User: The target is a putative phage terminase small subunit.

Target sequence: MAKIAKAKDESKAKIKPKVEDWAEELNEQQRLFVLYYCTDEWCFLNGTLAYRKAYPKCKSDEAAATGASKLLRIAKVKKSARSLLKLTRELDDELTAYKILKTYEHLAFYNPADIITNTGELLKPLKELGPLAICVEQIQTFYTKDGAPCTVVKLANRHKALTVLMKYLSLVKPEINMEAMMPVAMISDKTSIAEWQTETKTS

Starting minibinder sequence: DDDDDDDDDARRREEALADAMRYVRSAASSLRSLEAAGDGDPDRIRRLREFLAFALSLFKGVMPDKSFERLARSVES

Here is the predicted structure of the unmutated complex.
């Protein structure tokens, strides 16, 4: 294996001093706003929430929305947010296929006994089901004569999700002459999957 | 009543930035794995390094110097 000395040097030289210049011009509250807006799972792309978190003295959502709009019109704040968001999107895109697969795994392989009782009622409140909550399609609540609630739960169609996973894993191949060579699926590992997902998300 | 609370303020700031710090640590871990493997995608390594450099520059202004230095050291491996 030949060494890649040039790539090593290039990697070191590619750290961006320009980005540091933008950050150095932001005050503390502007930096917090950018960090929350671009990275905080709760505040992600929500200027109102990010502003309230960065400016805790703000008392109303309406004032926060106005403040966030004003911040995002400041050129150095806008550029910093766009730069950070681009980089976090690129990082997240590499992990997006993994997240999609985990979602389909829950939809395809959930056990109804982990969600509902033998009488079809929820075992727990939805907020306590964690990732399994996405498997609940519909909840209908009726009341008995005594006023007790009676809940009926409709769960996600596992066959649909399983069909998507089978196609993704190349377990269902196109019908080609079966006596001839079957097409080889190009997807062989998670790296290939990430590349495939990147191509479909290319704008 | 104010100066002795610097460590508590630092802790509260780190909690508020927990998601941003998780991004930084996750990116740093991914970068280490790619560099250790020796066959990592150069574009992916570059993007991780760009993210880490930019994110760290934002953190420097929003946390005490000691907390920032700990974070930066954990990134540089």
């Amino acid at each position: 294996m030949a060494k890649i000395a040039k790539a090593k040097d290039e990697s070191k030289a590619k750290i961006k001093p320009k980005v540091e210049d933008w950050a150095e011009e932001l005050n503390e509250q502007q930096r917090l706003f950018v960090l929350y807006y671009c990275t905080d799972e709760w505040c992600f792309l929500n200027g109102t929430l990010a502003y309230r978190k960065a400016y805790p003295k703000c008392k109303s959502d309406e004032a926060a929305a106005t403040g966030a709009s004003k911040l995002l019109r400041i050129a150095k704040v806008k550029k910093s947010a766009r730069s950070l968001l681009k980089l976090t999107r690129e990082l997240d895109d590499e992990l997006t296929a993994y997240k999609i697969l985990k979602t389909y795994e829950h939809l395809a392989f959930y056990n109804p006994a982990d969600i509902i009782t033998n009488t079809g009622e929820l075992l727990k409140p939805l907020k306590e089901l964690g990732p399994l909550a996405i498997c609940v399609e519909q909840i209908q609540t009726f009341y008995t004569k005594d006023g007790a609630p009676c809940t009926v739960v409709k769960l996600a169609n596992r066959h649909k999700a399983l069909t998507v996973l089978m196609k993704y894993l190349s377990l269902v191949k196109p019908e080609i002459n079966m006596e001839a060579m079957m097409p080889v699926a190009m997807i062989s590992d998670k790296t290939s999957i990430a590349e495939w997902q990147t191509e479909t998300k290319t704008s | 009543d104010d100066d002795d609370d610097d460590d508590d303020d630092a802790r509260r700031r780190e909690e508020a930035l927990a998601d941003a710090m998780r991004y930084v640590r996750s990116a740093a871990s991914s970068l280490r794995s790619l560099e250790a493997a020796g066959d990592g995608d150069p574009d992916r390594i570059r993007r991780l390094r760009e993210f880490l450099a930019f994110a760290l520059s934002l953190f420097k202004g929003v946390m005490p110097d000691k907390s920032f230095e700990r974070l930066a050291r954990s990134v540089e491996s």

All structures and outcomes here come from computational prediction, not from experiment.

The first trial changes the binder's A to L at position 16, D to G at 39, F to E at 54 and G to K at 61. What happens?

Reply: Binder A16 touches target Y36 and K53, G61 grazes target E28 and R31, and D39 has no steady partner. F54 rests against target V19, S80, S83, L84 and L87. Predicted affinity falls sharply, with no reliable placement of the binder. Putting a charge against two leucines is the likeliest cause, though four substitutions are mixed together.

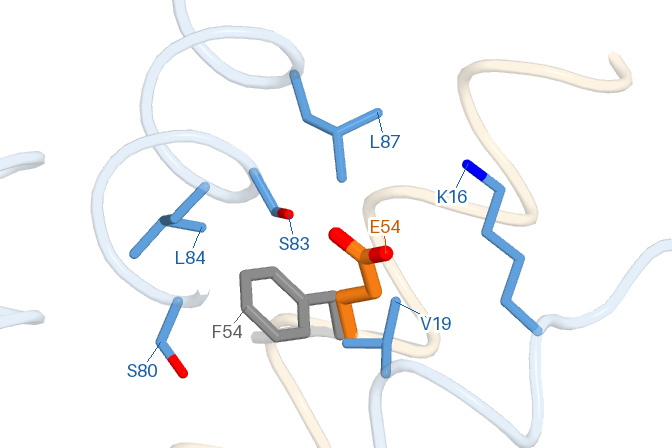
F to E at position 54, overlaid on the earlier pose near target V19, L84 and L87, with the old side chain gray, the new orange and the target blue. These views use one predicted model apiece and draw its polar contacts as dashes; the discussion ignores those that don't recur across predictions.

User: What about R to A at position 47 with R to P at 49?

Reply: Both lie in the binder's second helix, where R47 touches target E90 and R49 has no lasting contact. The variant ranks far worse and has no dependable pose. Proline may break the helix, and losing R47 may also matter.

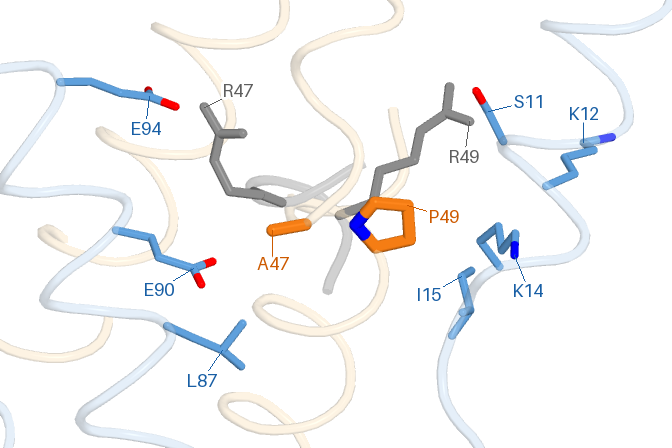
R to A at position 47 and R to P at 49, overlaid on the earlier pose near target I15 and E90.

User: And A to P at position 20?

Reply: A20, in the binder's first helix, only brushes target L35 and T39. Predicted affinity rises, making this the best design so far. P20 nestles against target Y36, T39 and D40, and the pose shifts: binder R47 gains a salt bridge to target E90, L52 reaches target I15, and A53 bonds backbone to backbone with target K18, while F54 leaves target V19. Proline usually strains a helix, but here the ring's fit apparently outweighs that.

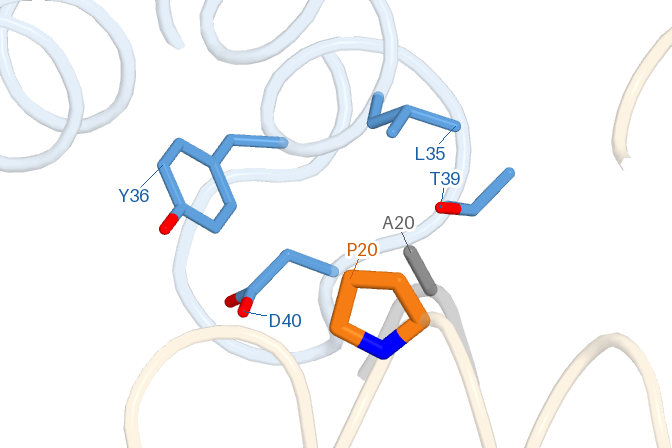
A to P at position 20 near target Y36, T39 and D40, with the old binder overlaid on the new pose.

User: Building on that, what does V to D at position 62 do?

Reply: V62, in a binder loop, leans on target R31 and L32. This is a much poorer predicted binder, with no trustworthy pose. Despite the nearby arginine, the spot seems to need nonpolar packing.

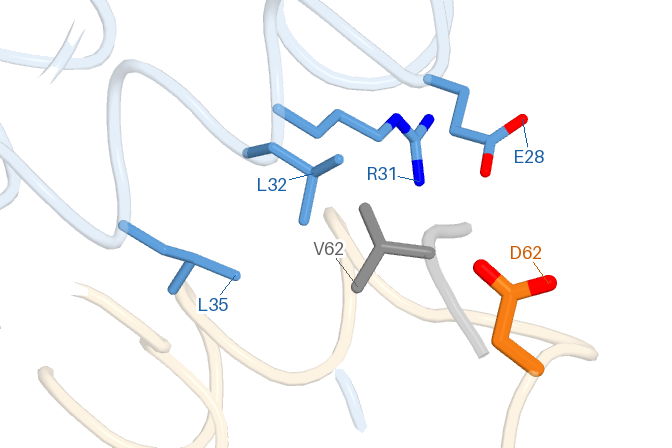
V to D at position 62, overlaid on the earlier pose near target E28, R31 and L32.

User: How about R to Y at position 13, S to E at 29, R to V at 44 and F to Y at 54?

Reply: Binder R13 and R44 form salt bridges with target E28 and E94, respectively, and R13 also touches target L32. S29 has no steady contact, while F54 meets target W22, S80, S83, L84 and L87. Predicted affinity is lower. The pose moves, both bridges vanish, and Y54 hydrogen-bonds to target S80 but packs only against L84. Lost charge pairing or reduced packing could each be responsible.

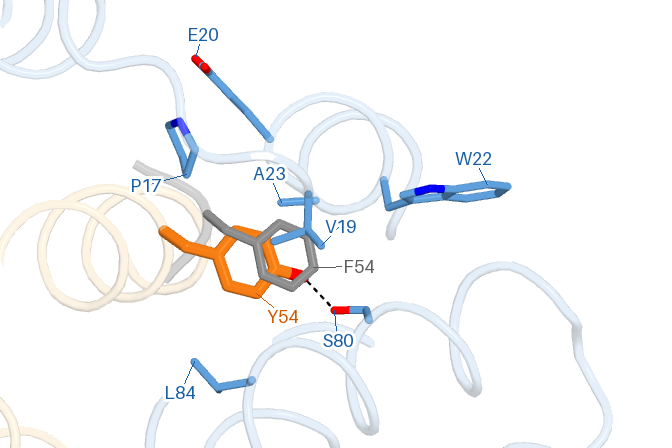
F to Y at position 54, near target W22, S80 and L84.

User: What about R to Q at position 22 and Y to N at 23?

Reply: In the binder's first helix, R22 has no regular partner, and Y23 spans target T39 and T88. The pair is expected to hurt. Q22 stays unengaged, N23 reaches only target T39, and binder F51 also loses target T88. Asparagine is probably too short to replace the ring.

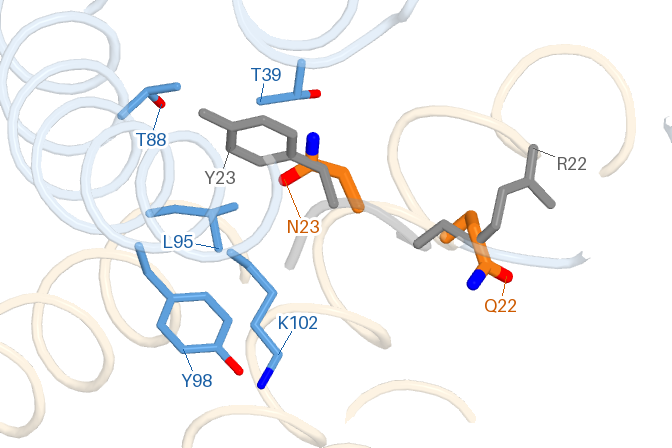
Y to N at position 23 and R to Q at 22, near target T39 and T88.

User: Suppose we change E to M at position 35, A to D at 55, L to F at 58 and S to M at 77?

Reply: Binder L58 presses on target L35, and binder E35 skims target S11. The other two lack steady contacts. Predicted affinity drops steeply, and no clear pose emerges. A charge at 55 or a bulky ring at 58 may disrupt hydrophobic packing, but neither is tested alone.

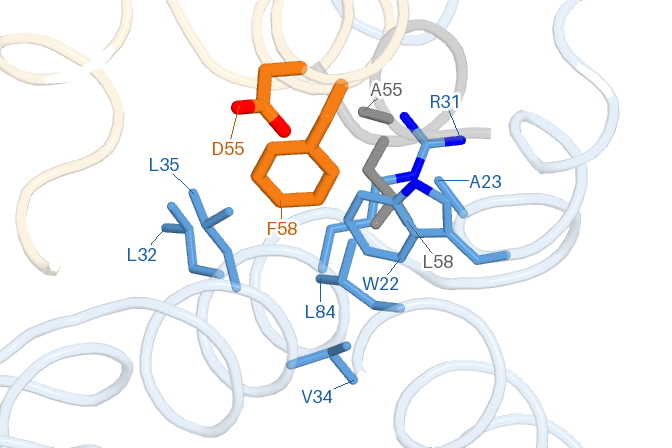
L to F at position 58 and A to D at 55, near target W22, L35 and L84.

User: And L to E at position 48?

Reply: L48, on the binder's second helix, lies against target L91. The substitution ranks far worse, leaving the placement uncertain. A leucine partner presumably cannot repay the cost of stripping water from glutamate.

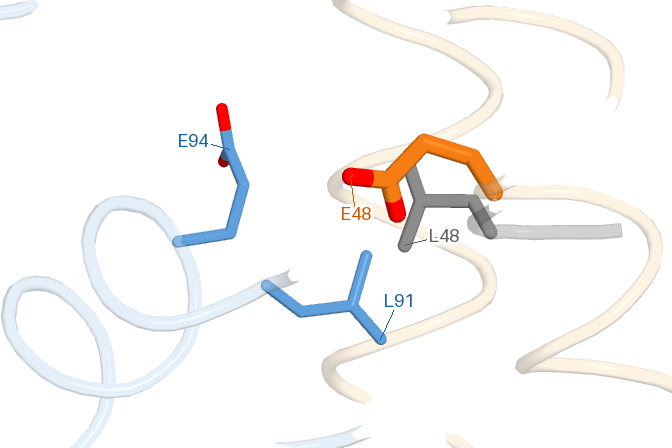
L to E at position 48, overlaid on the earlier pose near target L91 and E94.

User: What does R to P at position 22 do?

Reply: Binder R22 holds no steady target contact. Predicted affinity is far lower, without a reliable pose. With no contact to lose, the likely problem is proline distorting the first helix here, even though it suits position 20.

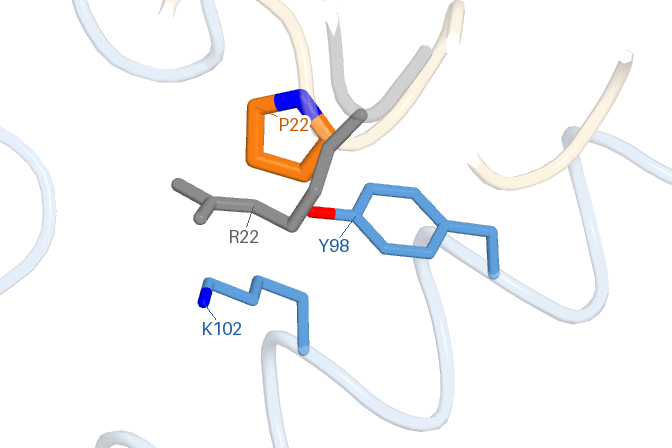
R to P at position 22, with target Y98 and K102.

User: How about R to D at position 22, E to R at 35, D to T at 39 and S to D at 57?

Reply: Binder S57 touches target P17 and K18 and hydrogen-bonds with K18 and R31. Binder E35 grazes target S11, and the other two are unengaged. Predicted affinity is about the same, so none is kept. D57 still touches target K18 and keeps its backbone bond to target R31, while the rest make no steady contact. These positions probably lie exposed enough to tolerate changes in charge.

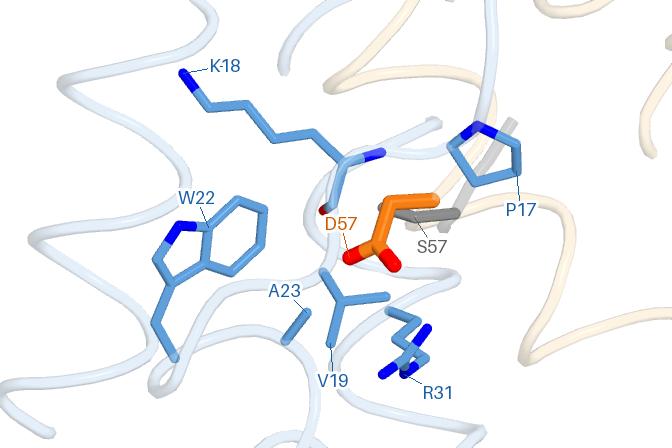
S to D at position 57, near target P17, K18 and R31.

User: What of L to V at position 17, L to Q at 58, V to P at 62 and S to T at 77?

Reply: Binder L17, L58 and V62 together cover target R31, L32, L35 and Y36, while the terminal S77 is free. The result is a far poorer predicted binder with no settled pose. Disturbing three hydrophobic contacts plausibly undoes this patch, though their separate effects are unknown.

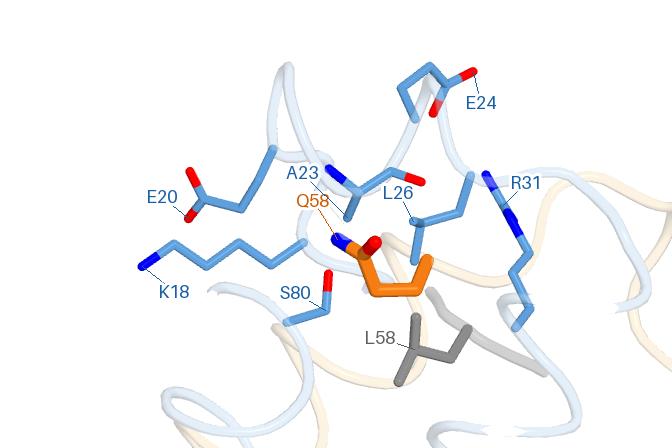
L to Q at position 58, overlaid on the earlier pose near target A23, L26 and R31.

User: And D to S at position 19 with S to R at 33?

Reply: Binder D19 touches target D40, with its negative charge close to both D40 and E41. Further along the binder's first helix, S33 has no steady partner. Predicted affinity is higher, and both substitutions join P20 in the best design so far. S19 still meets target D40 and hydrogen-bonds to the E41 backbone, whereas R33 only brushes target E94. Relief of charge repulsion is the likelier explanation, although R33 may contribute.

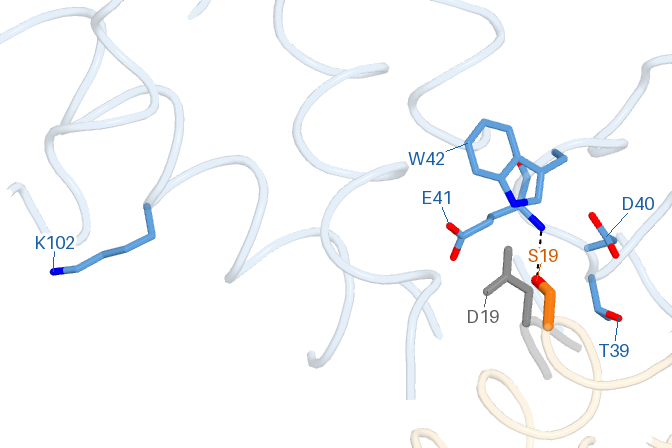
D to S at position 19, near target D40 and E41.

User: From there, what about A to G at position 55 and L to Y at 56?

Reply: Binder A55 lightly touches target L35, and L56 sits against target P17. This ranks far worse. Neither new residue holds a contact, and binder L17 and L52 lose target L32 and I15, respectively, although Y23 gains a hydrogen bond to target D92. Glycine may loosen the second helix, or tyrosine may fit badly.

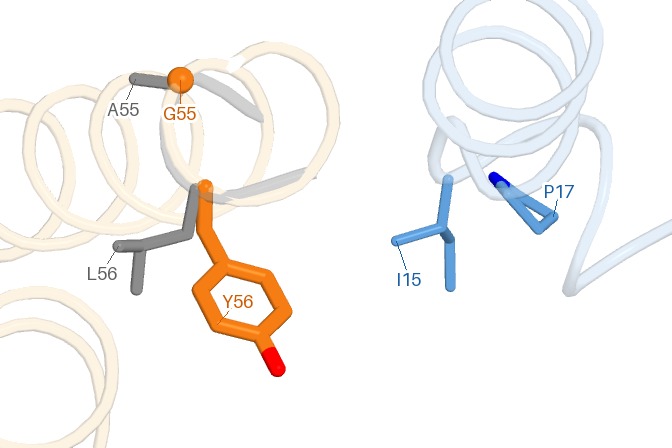
L to Y at position 56 and A to G at 55, with target I15 and P17.

User: What does A to E at position 16 do?

Reply: The backbone of binder A16 hydrogen-bonds to target K53. Predicted affinity is essentially unchanged, so alanine stays. E16 bonds to target Y36 instead, again through its backbone, which may be why the new side chain matters little.

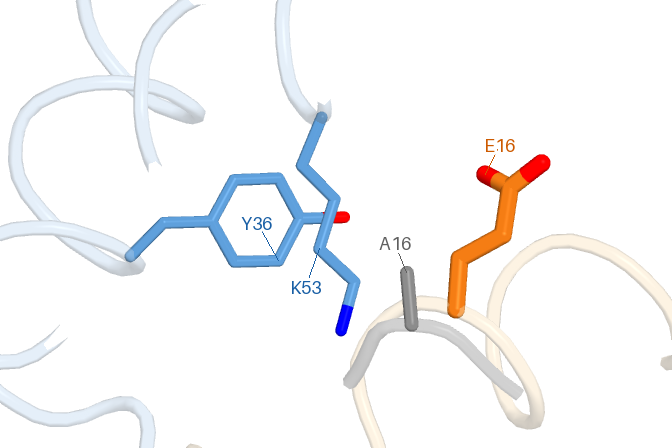
A to E at position 16, near target Y36 and K53.

User: And A to E at position 16 together with S to R at 30?

Reply: Binder A16 has that bond to target K53, and S30 touches target E94. The pair ranks about level and is not kept. The E16 backbone bonds to target Y36 and K53, and R30 forms a salt bridge with target E94. The added bridge brings no evident gain, perhaps because water competes for both charges.

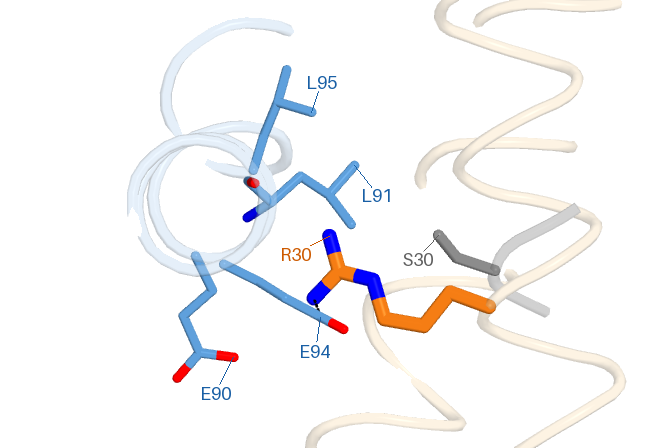
S to R at position 30, near target E90, L91 and E94.

User: What about A to E at position 53?

Reply: Binder A53 rests on target K18, and their backbones share a hydrogen bond. Predicted affinity holds steady, and the best design so far stands. E53 keeps the bond but loses the packing, while binder L56 and V75 pick up target I15. A backbone bond can plausibly accommodate either side chain.

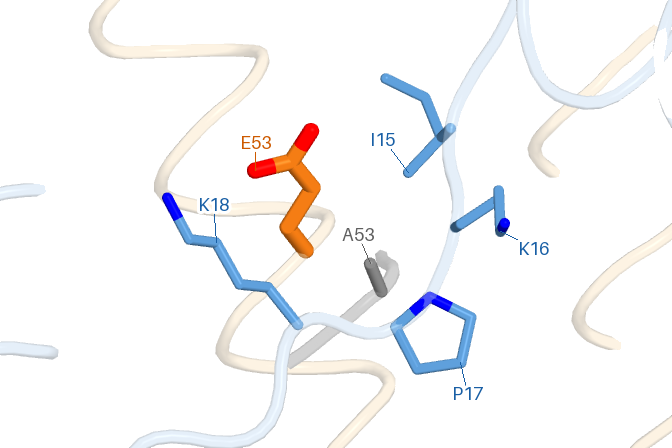
A to E at position 53, near target I15 and K18.

User: How about S to E at position 30, E to L at 50, F to M at 54 and A to H at 55?

Reply: Binder S30 touches target E94, while E50 and A55 just graze target L87 and L35, respectively. F54 contacts target E20, S80, S83, L84 and L87. This is a better predicted binder, and all four substitutions are kept. L50 settles onto target L87, M54 fits against target W22, S83 and L84, and H55 touches target L84 and hydrogen-bonds to T39. E30 has no steady contact. Fuller coverage of the leucines and a new polar bond probably help, but no single substitution can take the credit.

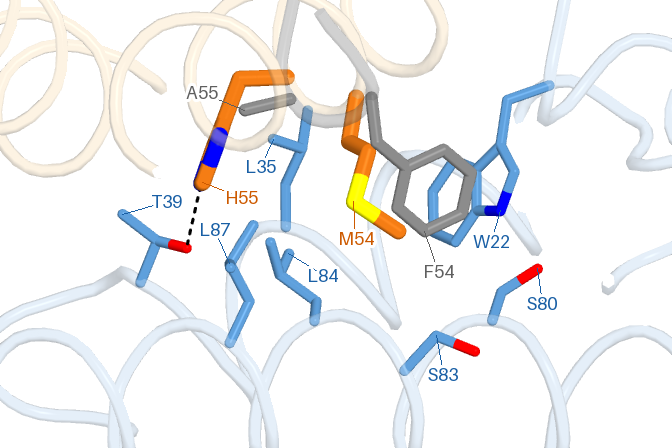
F to M at position 54 and A to H at 55, near target W22, T39, L84 and L87.

User: Which design is best overall?

Reply: The one carrying S19, P20, E30, R33, L50, M54 and H55. Its predicted affinity is far higher than the starting design's, and its interface is modelled with confidence.

Final sequence: DDDDDDDDDARRREEALASPMRYVRSAASELRRLEAAGDGDPDRIRRLRLFLAMHLSLFKGVMPDKSFERLARSVES

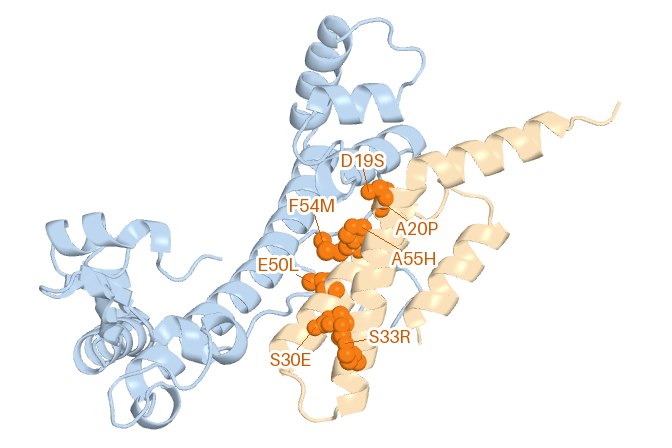
The whole final complex, with the target pale blue, the binder pale orange and side chains that differ from the start as orange spheres.

User: What does this target want from a binder?

Reply: The predictions favor a hydrophobic core. Binder L48, L50, F51 and M54 cover target L84, L87 and L91, while binder L17, L58, F59 and V62 cover the patch around target L32, L35 and Y36. Near target T39, they favor proline at 20 and, on evidence from combined substitutions, tyrosine at 23 and histidine at 55.

At the acidic rim, the best model pairs binder R13 with target E28, R22 with target E41, and R44 and R47 with target E94, with R47 also reaching E90. A small neutral residue at 19 appears to suit target D40 and E41, though an extra salt bridge does not always raise predicted affinity.

The predictions disfavor acidic side chains at binder positions 48 and 62 and proline at 22. Less certainly, because other substitutions accompany them, they also argue against acids at 54 or 55, glycine at 55, proline at 49 and replacing L58.